Interviewer: How does an antibody grip a surface where greasy side chains lie among lysines, amides and exposed backbone? That is the problem at this site on a DUF2922 domain-containing protein from Acidaminococcus.

The target sequence is: MYNKNHNLDIMFKDGYKNSRTVRIPCPKETLTAEAVTAAAQEIINLGTLLTDKNYPLVSMTSAKVKLVTDILDK

The starting antibody Fv is: VH: EVQLVQSGAEVKKPGESLKISCKGSGYGFRLDYIGWVRQMPGKGLEWMGVIFPADSSTRYSPSFQGQVTISADKSISTAYLQWSSLKASDTAMYYCARTFYFRYEGRYHYYADVWGKGTTVTVSS VL: QSVLTQPPSASGTPGQRVTISCSGSSSNIGRNFVYWYQQLPGTAPKLFIYRERPADSGVPDRFSGSKSGTSASLAISGLRSEDEADYYCAATDSSGNSLVFGTGTKVTVL

Designer: The site spans helix, strand and loop. Every structure and outcome here is computed, and nothing is measured in a laboratory. Numbering is sequential along each chain, and each candidate is compared with the reference, the best design so far.

Interviewer: Take heavy-chain p.Arg103Trp with light-chain p.Asp56Trp. The arginine rests against target Asn45, the aspartate against target Lys17. What happens?

Designer: The candidate underperforms badly in silico, with no reliable binding pose. Two bulky indoles may be hard to fit beside those polar residues.

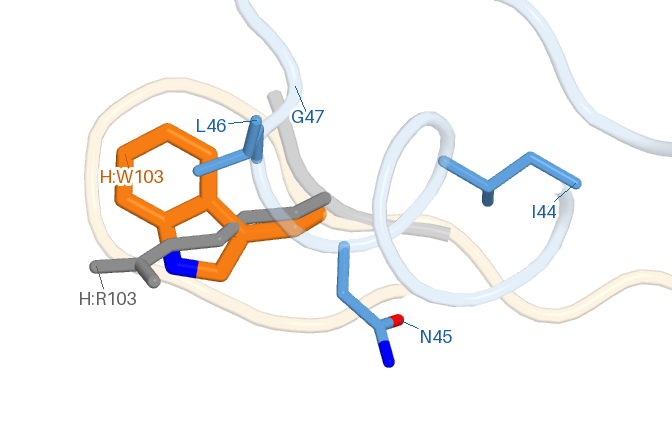
Heavy-chain p.Arg103Trp overlaid on the reference pose, with the old side chain gray, the new one orange, and target Ile44 to Gly47 blue. The close-ups each come from a single predicted structure, whose polar contacts are dashed; some don't hold up in repeat predictions, and the text doesn't count them.

Interviewer: What about heavy-chain p.Phe100Lys and p.Tyr111Phe? Both original rings touch target Val58, and the phenylalanine also meets target Lys13 and Ser59.

Designer: Predicted binding is essentially unchanged, so the reference stays. Both replacements keep target Val58, and the lysine retains Ser59 but leaves Lys13. Backbone hydrogen bonds gained elsewhere, to target Gln41 and Tyr16, may compensate.

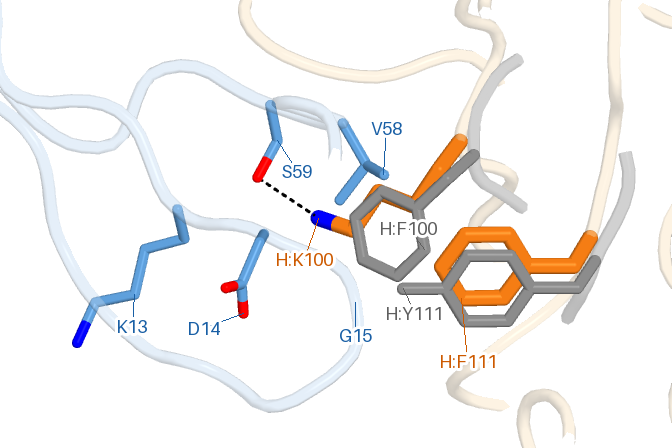
Heavy-chain p.Phe100Lys and p.Tyr111Phe beside target Lys13, Val58 and Ser59.

Interviewer: And replacing those same rings over target Val58 through heavy-chain p.Phe100Leu and p.Tyr111Leu?

Designer: That is predicted to impair binding severely, and no dependable pose emerges. Two shorter, branched side chains may cover the strand poorly together.

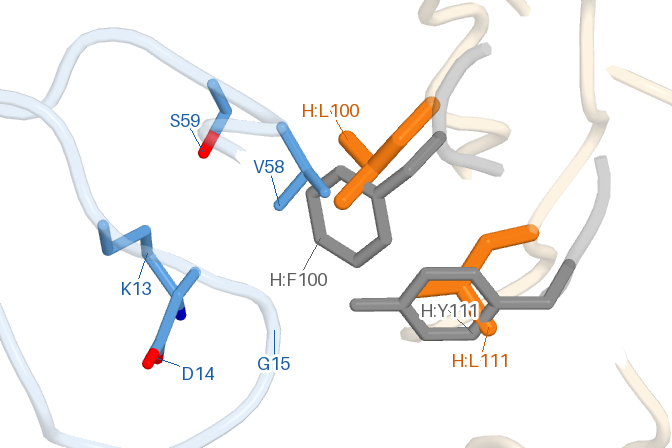
Heavy-chain p.Phe100Leu and p.Tyr111Leu near target Lys13, Val58 and Ser59.

Interviewer: Next come heavy-chain p.Leu31Ala, p.Arg103Asp and p.Asp113Leu, with light-chain p.Asp56His. In order, the originals touch target Met60, Asn45, Lys13 (faintly) and Lys17.

Designer: Together they underperform by a wide margin in silico. Without a trustworthy pose, contacts cannot tell us which change is responsible.

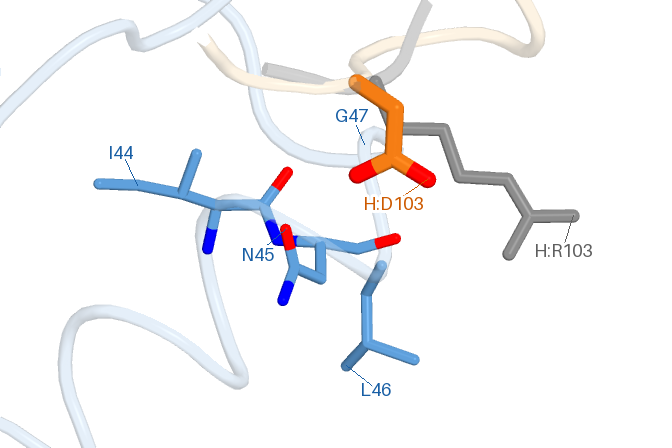
Heavy-chain p.Arg103Asp overlaid on the reference pose near target Ile44 and Asn45.

Interviewer: How about heavy-chain p.Arg103Val, at the target Asn45 contact, with light-chain p.Tyr50His? That framework tyrosine lies against target Gly15 and Tyr16, making a backbone hydrogen bond to the latter.

Designer: Modelled binding is greatly impaired, and the placement is uncertain. A smaller, more polar ring may cover that loop less well, though the valine could also contribute.

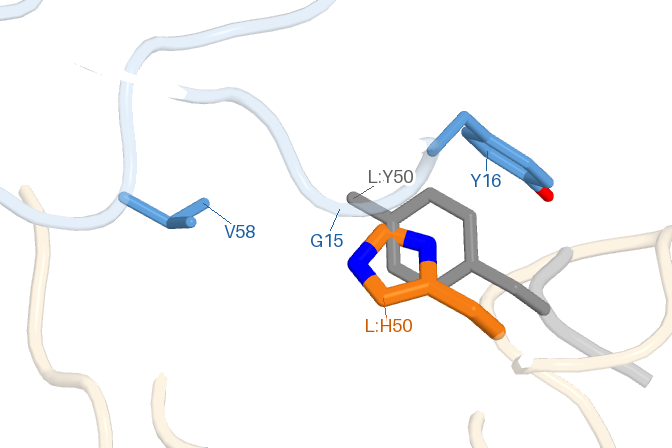
Light-chain p.Tyr50His with target Gly15, Tyr16 and Val58.

Interviewer: Consider heavy-chain p.Asp32Gln with light-chain p.Arg51Lys, p.Glu52Thr and p.Arg53Met. The aspartate grazes target Ser59, and the glutamate has no steady partner. Light-chain Arg51 leans on target Tyr55, to which light-chain Arg53 hydrogen-bonds.

Designer: This candidate heavily underperforms in silico and finds no convincing pose. Methionine cannot donate arginine's side-chain hydrogen bonds, one possible cause among several.

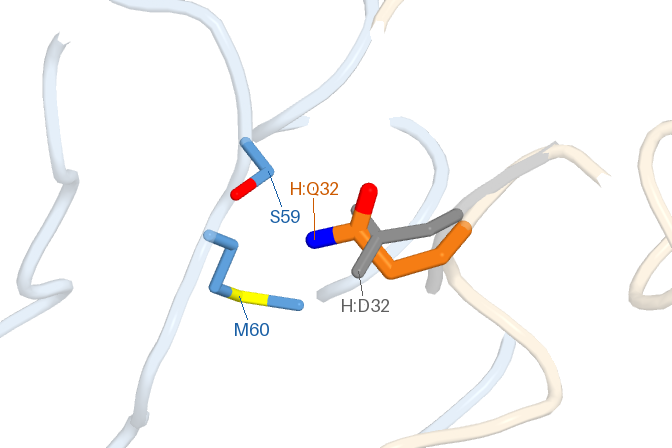
Heavy-chain p.Asp32Gln superimposed on the reference pose beside target Ser59 and Met60.

Interviewer: Suppose heavy-chain p.Asp32Gln, by target Ser59, accompanies light-chain p.Tyr50Phe, at the contact with target Gly15 and Tyr16.

Designer: The pair is predicted to impair binding sharply, again without a reliable pose. Either the lost hydroxyl or the longer, uncharged glutamine could be responsible.

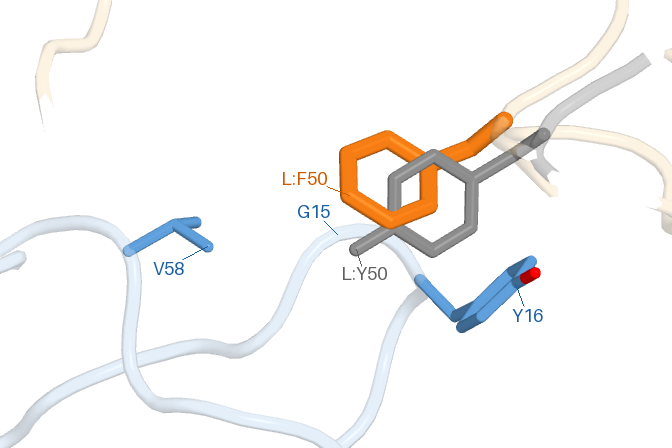
Light-chain p.Tyr50Phe beside target Gly15, Tyr16 and Val58.

Interviewer: What of heavy-chain p.Asp32Gly, p.Phe52Pro, p.Phe100Trp and p.Tyr101His? Heavy-chain Phe52 covers target Thr37 and Gln41, and heavy-chain Phe100 covers target Lys13, Val58 and Ser59. The aspartate skims target Ser59, the tyrosine target Ile44 and Val58.

Designer: They underperform severely in silico. Glycine and proline make no lasting contact, tryptophan keeps only target Ser59, and histidine merely brushes its neighbours. Lost aromatic packing on both helix and strand is a likely cause.

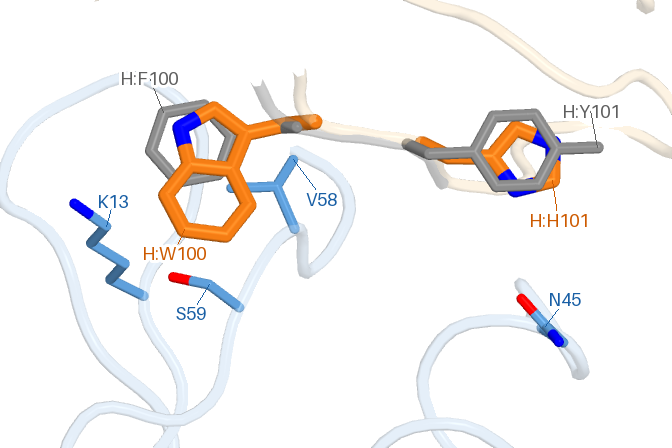
Heavy-chain p.Phe100Trp and p.Tyr101His among target Lys13, Asn45, Val58 and Ser59.

Interviewer: Now heavy-chain p.Phe52Leu, p.Tyr104Ser and p.Tyr108Arg, plus light-chain p.Arg53His. On the target, the originals respectively cover Thr37 and Gln41, cover Leu50 and Pro56, graze Asn45, and hydrogen-bond to Tyr55.

Designer: Predicted binding is much impaired. Histidine keeps the bond to target Tyr55 and adds packing on Tyr16, but leucine and serine hardly reach the target, and the new arginine has no steady partner. Light-chain Tyr50 also loses its backbone bond. The missing rings probably outweigh the gains.

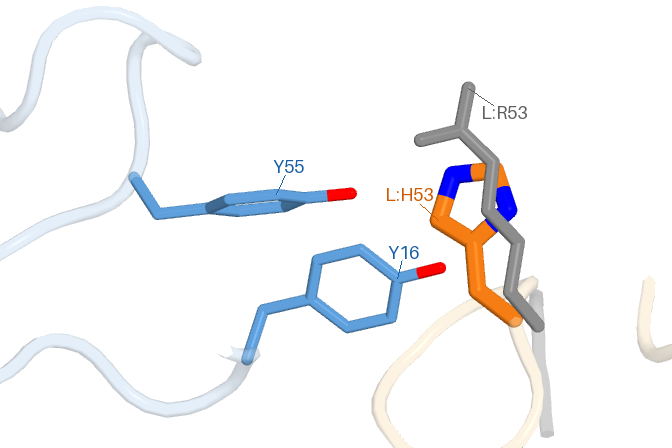
Light-chain p.Arg53His with target Tyr16 and Tyr55.

Interviewer: And heavy-chain p.Asp32Thr with light-chain p.Tyr50Trp, revisiting the glancing contact with target Ser59 and the packing on target Gly15 and Tyr16?

Designer: In silico, it underperforms greatly, with no settled pose. The indole might crowd the loop, but its effect cannot be separated from the threonine's.

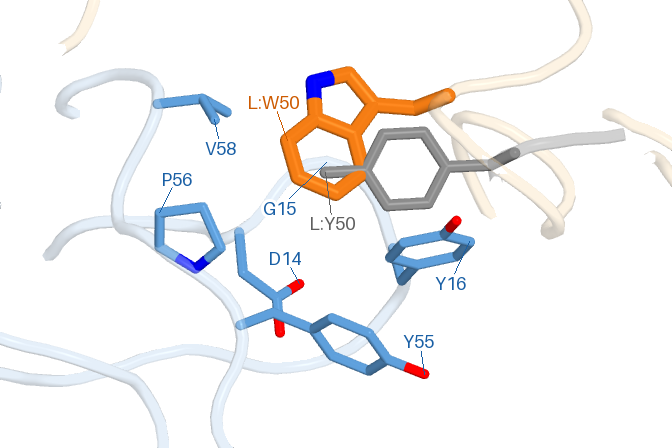
Light-chain p.Tyr50Trp near target Gly15, Tyr16, Tyr55 and Pro56.

Interviewer: What about heavy-chain p.Arg103Gly with light-chain p.Glu52Asp? The arginine touches target Asn45, while the glutamate holds nothing consistently.

Designer: This is predicted to improve binding and becomes the reference. Glycine forms a backbone-to-backbone hydrogen bond with target Ile44, aspartate bonds to target Tyr16, and heavy-chain Tyr101 gains a backbone bond to target Gln41. Glycine may permit a close approach that tryptophan, aspartate and valine do not, although none is tested alone.

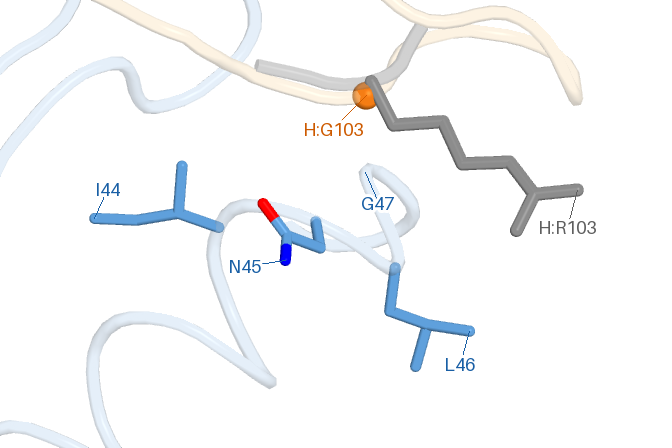
Heavy-chain p.Arg103Gly beside target Ile44 and Asn45.

Interviewer: Then heavy-chain p.Phe100Tyr with light-chain p.Ala55Ser? The ring sits on target Lys13, Val58 and Ser59, and the alanine just reaches target Gly15 and Tyr16.

Designer: It outperforms the reference in silico, so both changes carry forward. Tyrosine keeps the packing and hydrogen-bonds to target Lys13, serine settles against target Tyr16, and heavy-chain Asp32 bonds to target Ser59. A hydroxyl-tipped ring plausibly suits a greasy patch bordered by an amine, though serine may share the credit.

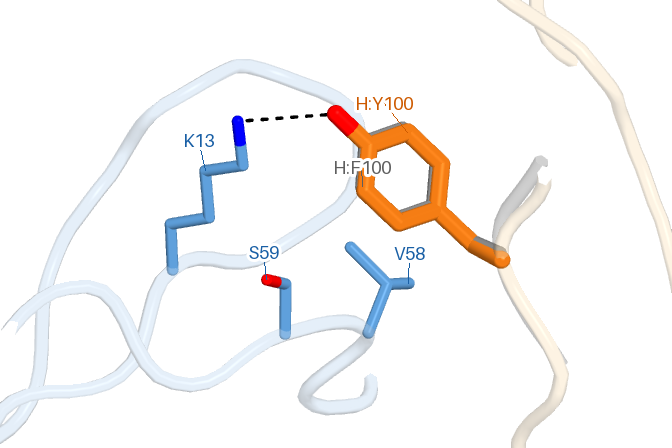
Heavy-chain p.Phe100Tyr with target Lys13, Val58 and Ser59.

Interviewer: How do heavy-chain p.Leu31Gln and light-chain p.Arg53Gln fare? The leucine meets target Met60, while the arginine now lies against target Tyr16 and bonds to Tyr55.

Designer: They are predicted to impair binding drastically, leaving no credible pose. Glutamine may be too polar for the first role, too short for the second, or both.

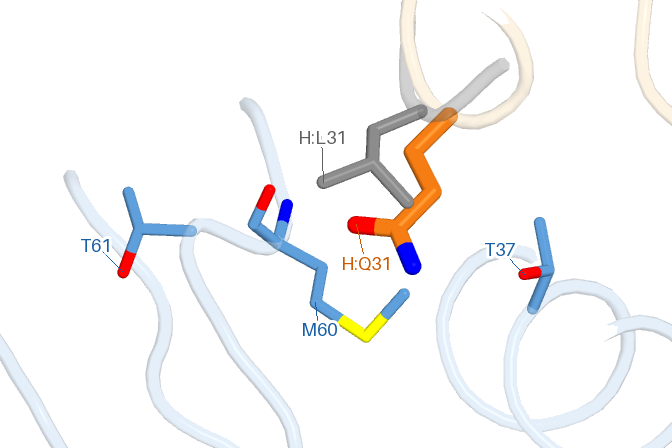
Heavy-chain p.Leu31Gln overlaid on the reference pose near target Thr37 and Met60.

Interviewer: Take heavy-chain p.Phe102Gly and p.Glu105Gln with light-chain p.Arg51Tyr and p.Ser55Ala. On the target, the phenylalanine covers Pro56 and Val58, the glutamate skims Gly47, the arginine meets Tyr55, and the serine meets Tyr16.

Designer: The combination underperforms markedly in silico. All four replacements make only glancing contacts. Heavy-chain Tyr101 and light-chain Tyr50 lose their backbone bonds, though light-chain Pro54 gains one. Removing the phenyl ring may deprive the interface of a hydrophobic anchor.

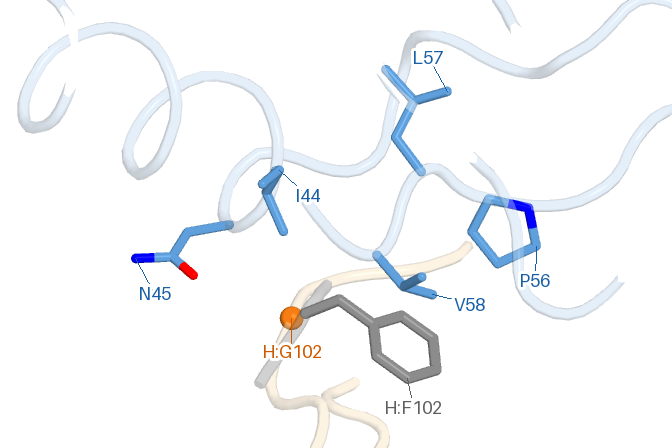
Heavy-chain p.Phe102Gly among target Ile44, Asn45, Pro56 and Val58.

Interviewer: Next are heavy-chain p.Ala54Asn and p.Tyr111Leu with light-chain p.Arg31Ser and p.Asn32Tyr. The alanine grazes target Thr37, the tyrosine touches target Val58, and neither light-chain residue has a steady contact.

Designer: Binding is predicted to improve, and all four enter the reference. The new asparagine hydrogen-bonds to the backbone of target Glu34 and packs against Glu34 and Thr37. Heavy-chain Arg30 and Leu31 also gain helix contacts. The other three replacements have no stable target contact, so the amide is the likeliest contributor, though it is not isolated.

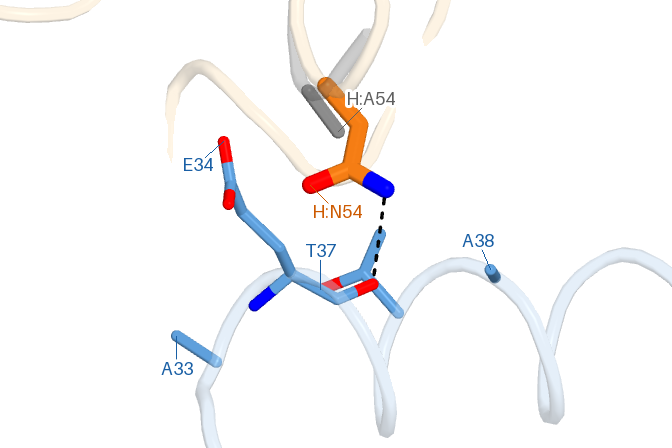
Heavy-chain p.Ala54Asn beside target Ala33, Glu34, Thr37 and Ala38.

Interviewer: What about light-chain p.Tyr50Phe and p.Arg51Asp? The tyrosine has its packing and backbone bond at target Gly15 and Tyr16, and the arginine rests on target Tyr55.

Designer: The candidate comes out about level in silico and is not kept. Phenylalanine retains the packing and reaches target Tyr55 but loses the bond, while aspartate hydrogen-bonds to both target tyrosines. That may compensate, or the earlier setback with this phenylalanine may owe more to heavy-chain p.Asp32Gln.

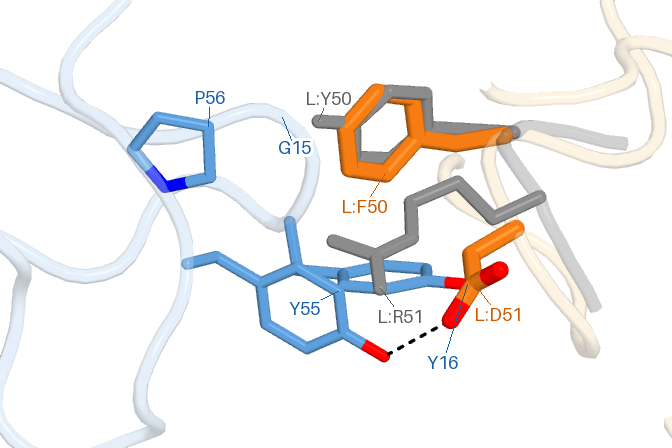
Light-chain p.Tyr50Phe and p.Arg51Asp with target Gly15, Tyr16 and Tyr55.

Interviewer: And heavy-chain p.Asp32Glu with p.Tyr100Glu? The aspartate bonds to target Ser59, and the tyrosine bonds to target Lys13 while covering it, Val58 and Ser59.

Designer: Modelled binding is strongly impaired, with no trustworthy pose. Despite the nearby target lysine, glutamate may lack the nonpolar reach of a ring or a lysine chain. Lengthening the aspartate could also disturb its bond.

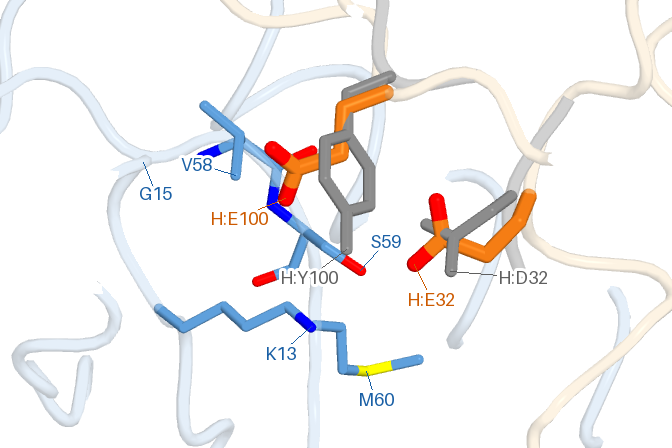
Heavy-chain p.Tyr100Glu and p.Asp32Glu overlaid on the reference pose near target Lys13, Val58 and Ser59.

Interviewer: Consider heavy-chain p.Tyr33Glu and p.Asn54Gly. The tyrosine brushes target Gln41, and the asparagine bonds to target Glu34 while touching Thr37.

Designer: This underperforms badly in silico and cannot be placed with confidence. Glycine removes the bonding amide, and the lost ring may have supported neighbouring antibody loops.

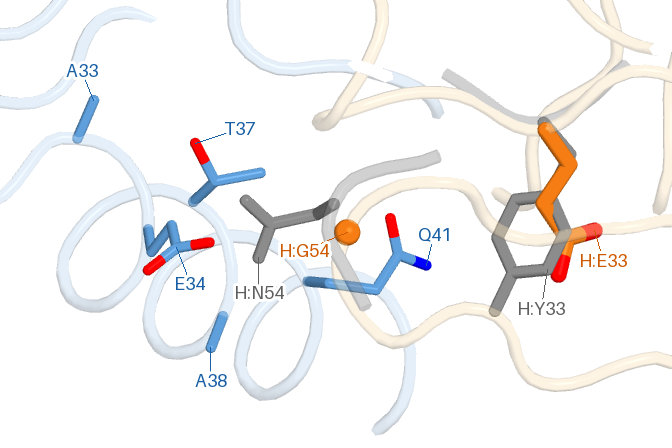
Heavy-chain p.Asn54Gly and p.Tyr33Glu superimposed on the reference pose beside target Glu34, Thr37 and Gln41.

Interviewer: Which design is best overall?

Designer: The one carrying heavy-chain p.Ala54Asn, p.Phe100Tyr, p.Arg103Gly and p.Tyr111Leu, with light-chain p.Arg31Ser, p.Asn32Tyr, p.Glu52Asp and p.Ala55Ser. It far outperforms the start in silico, with a confidently predicted interface.

Its sequence is: VH: EVQLVQSGAEVKKPGESLKISCKGSGYGFRLDYIGWVRQMPGKGLEWMGVIFPNDSSTRYSPSFQGQVTISADKSISTAYLQWSSLKASDTAMYYCARTYYFGYEGRYHYLADVWGKGTTVTVSS VL: QSVLTQPPSASGTPGQRVTISCSGSSSNIGSYFVYWYQQLPGTAPKLFIYRDRPSDSGVPDRFSGSKSGTSASLAISGLRSEDEADYYCAATDSSGNSLVFGTGTKVTVL

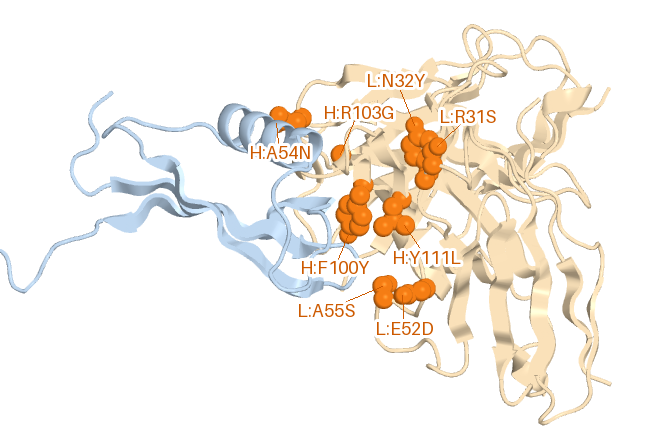
The final complex, with the target pale blue, the binder pale orange, and side chains that differ from the start as orange spheres.

Interviewer: So what does this target want from a binder?

Designer: The predictions favor an aromatic core edged with hydrogen bonds. Heavy-chain Tyr100, Phe102 and Tyr104 cover target Val58, Pro56 and Leu50, with the first also bonding to target Lys13. Along the helix, they favor a ring at heavy-chain 52, an amide at heavy-chain 54 for the target Glu34 backbone, and glycine at heavy-chain 103 beside target Ile44. Heavy-chain Leu31 offers a nonpolar partner for target Met60, and heavy-chain Asp32 a short acceptor for target Ser59. Around target Tyr16 and Tyr55, they favor a six-membered ring at light-chain 50, with polar light-chain Asp52, Arg53 and Ser55.

Because every change comes in a group, the warnings are inferences. The predictions argue against stripping the core rings, adding bulk at heavy-chain 103, placing tryptophan at heavy-chain 100 or light-chain 50, and replacing heavy-chain Leu31 or Asp32.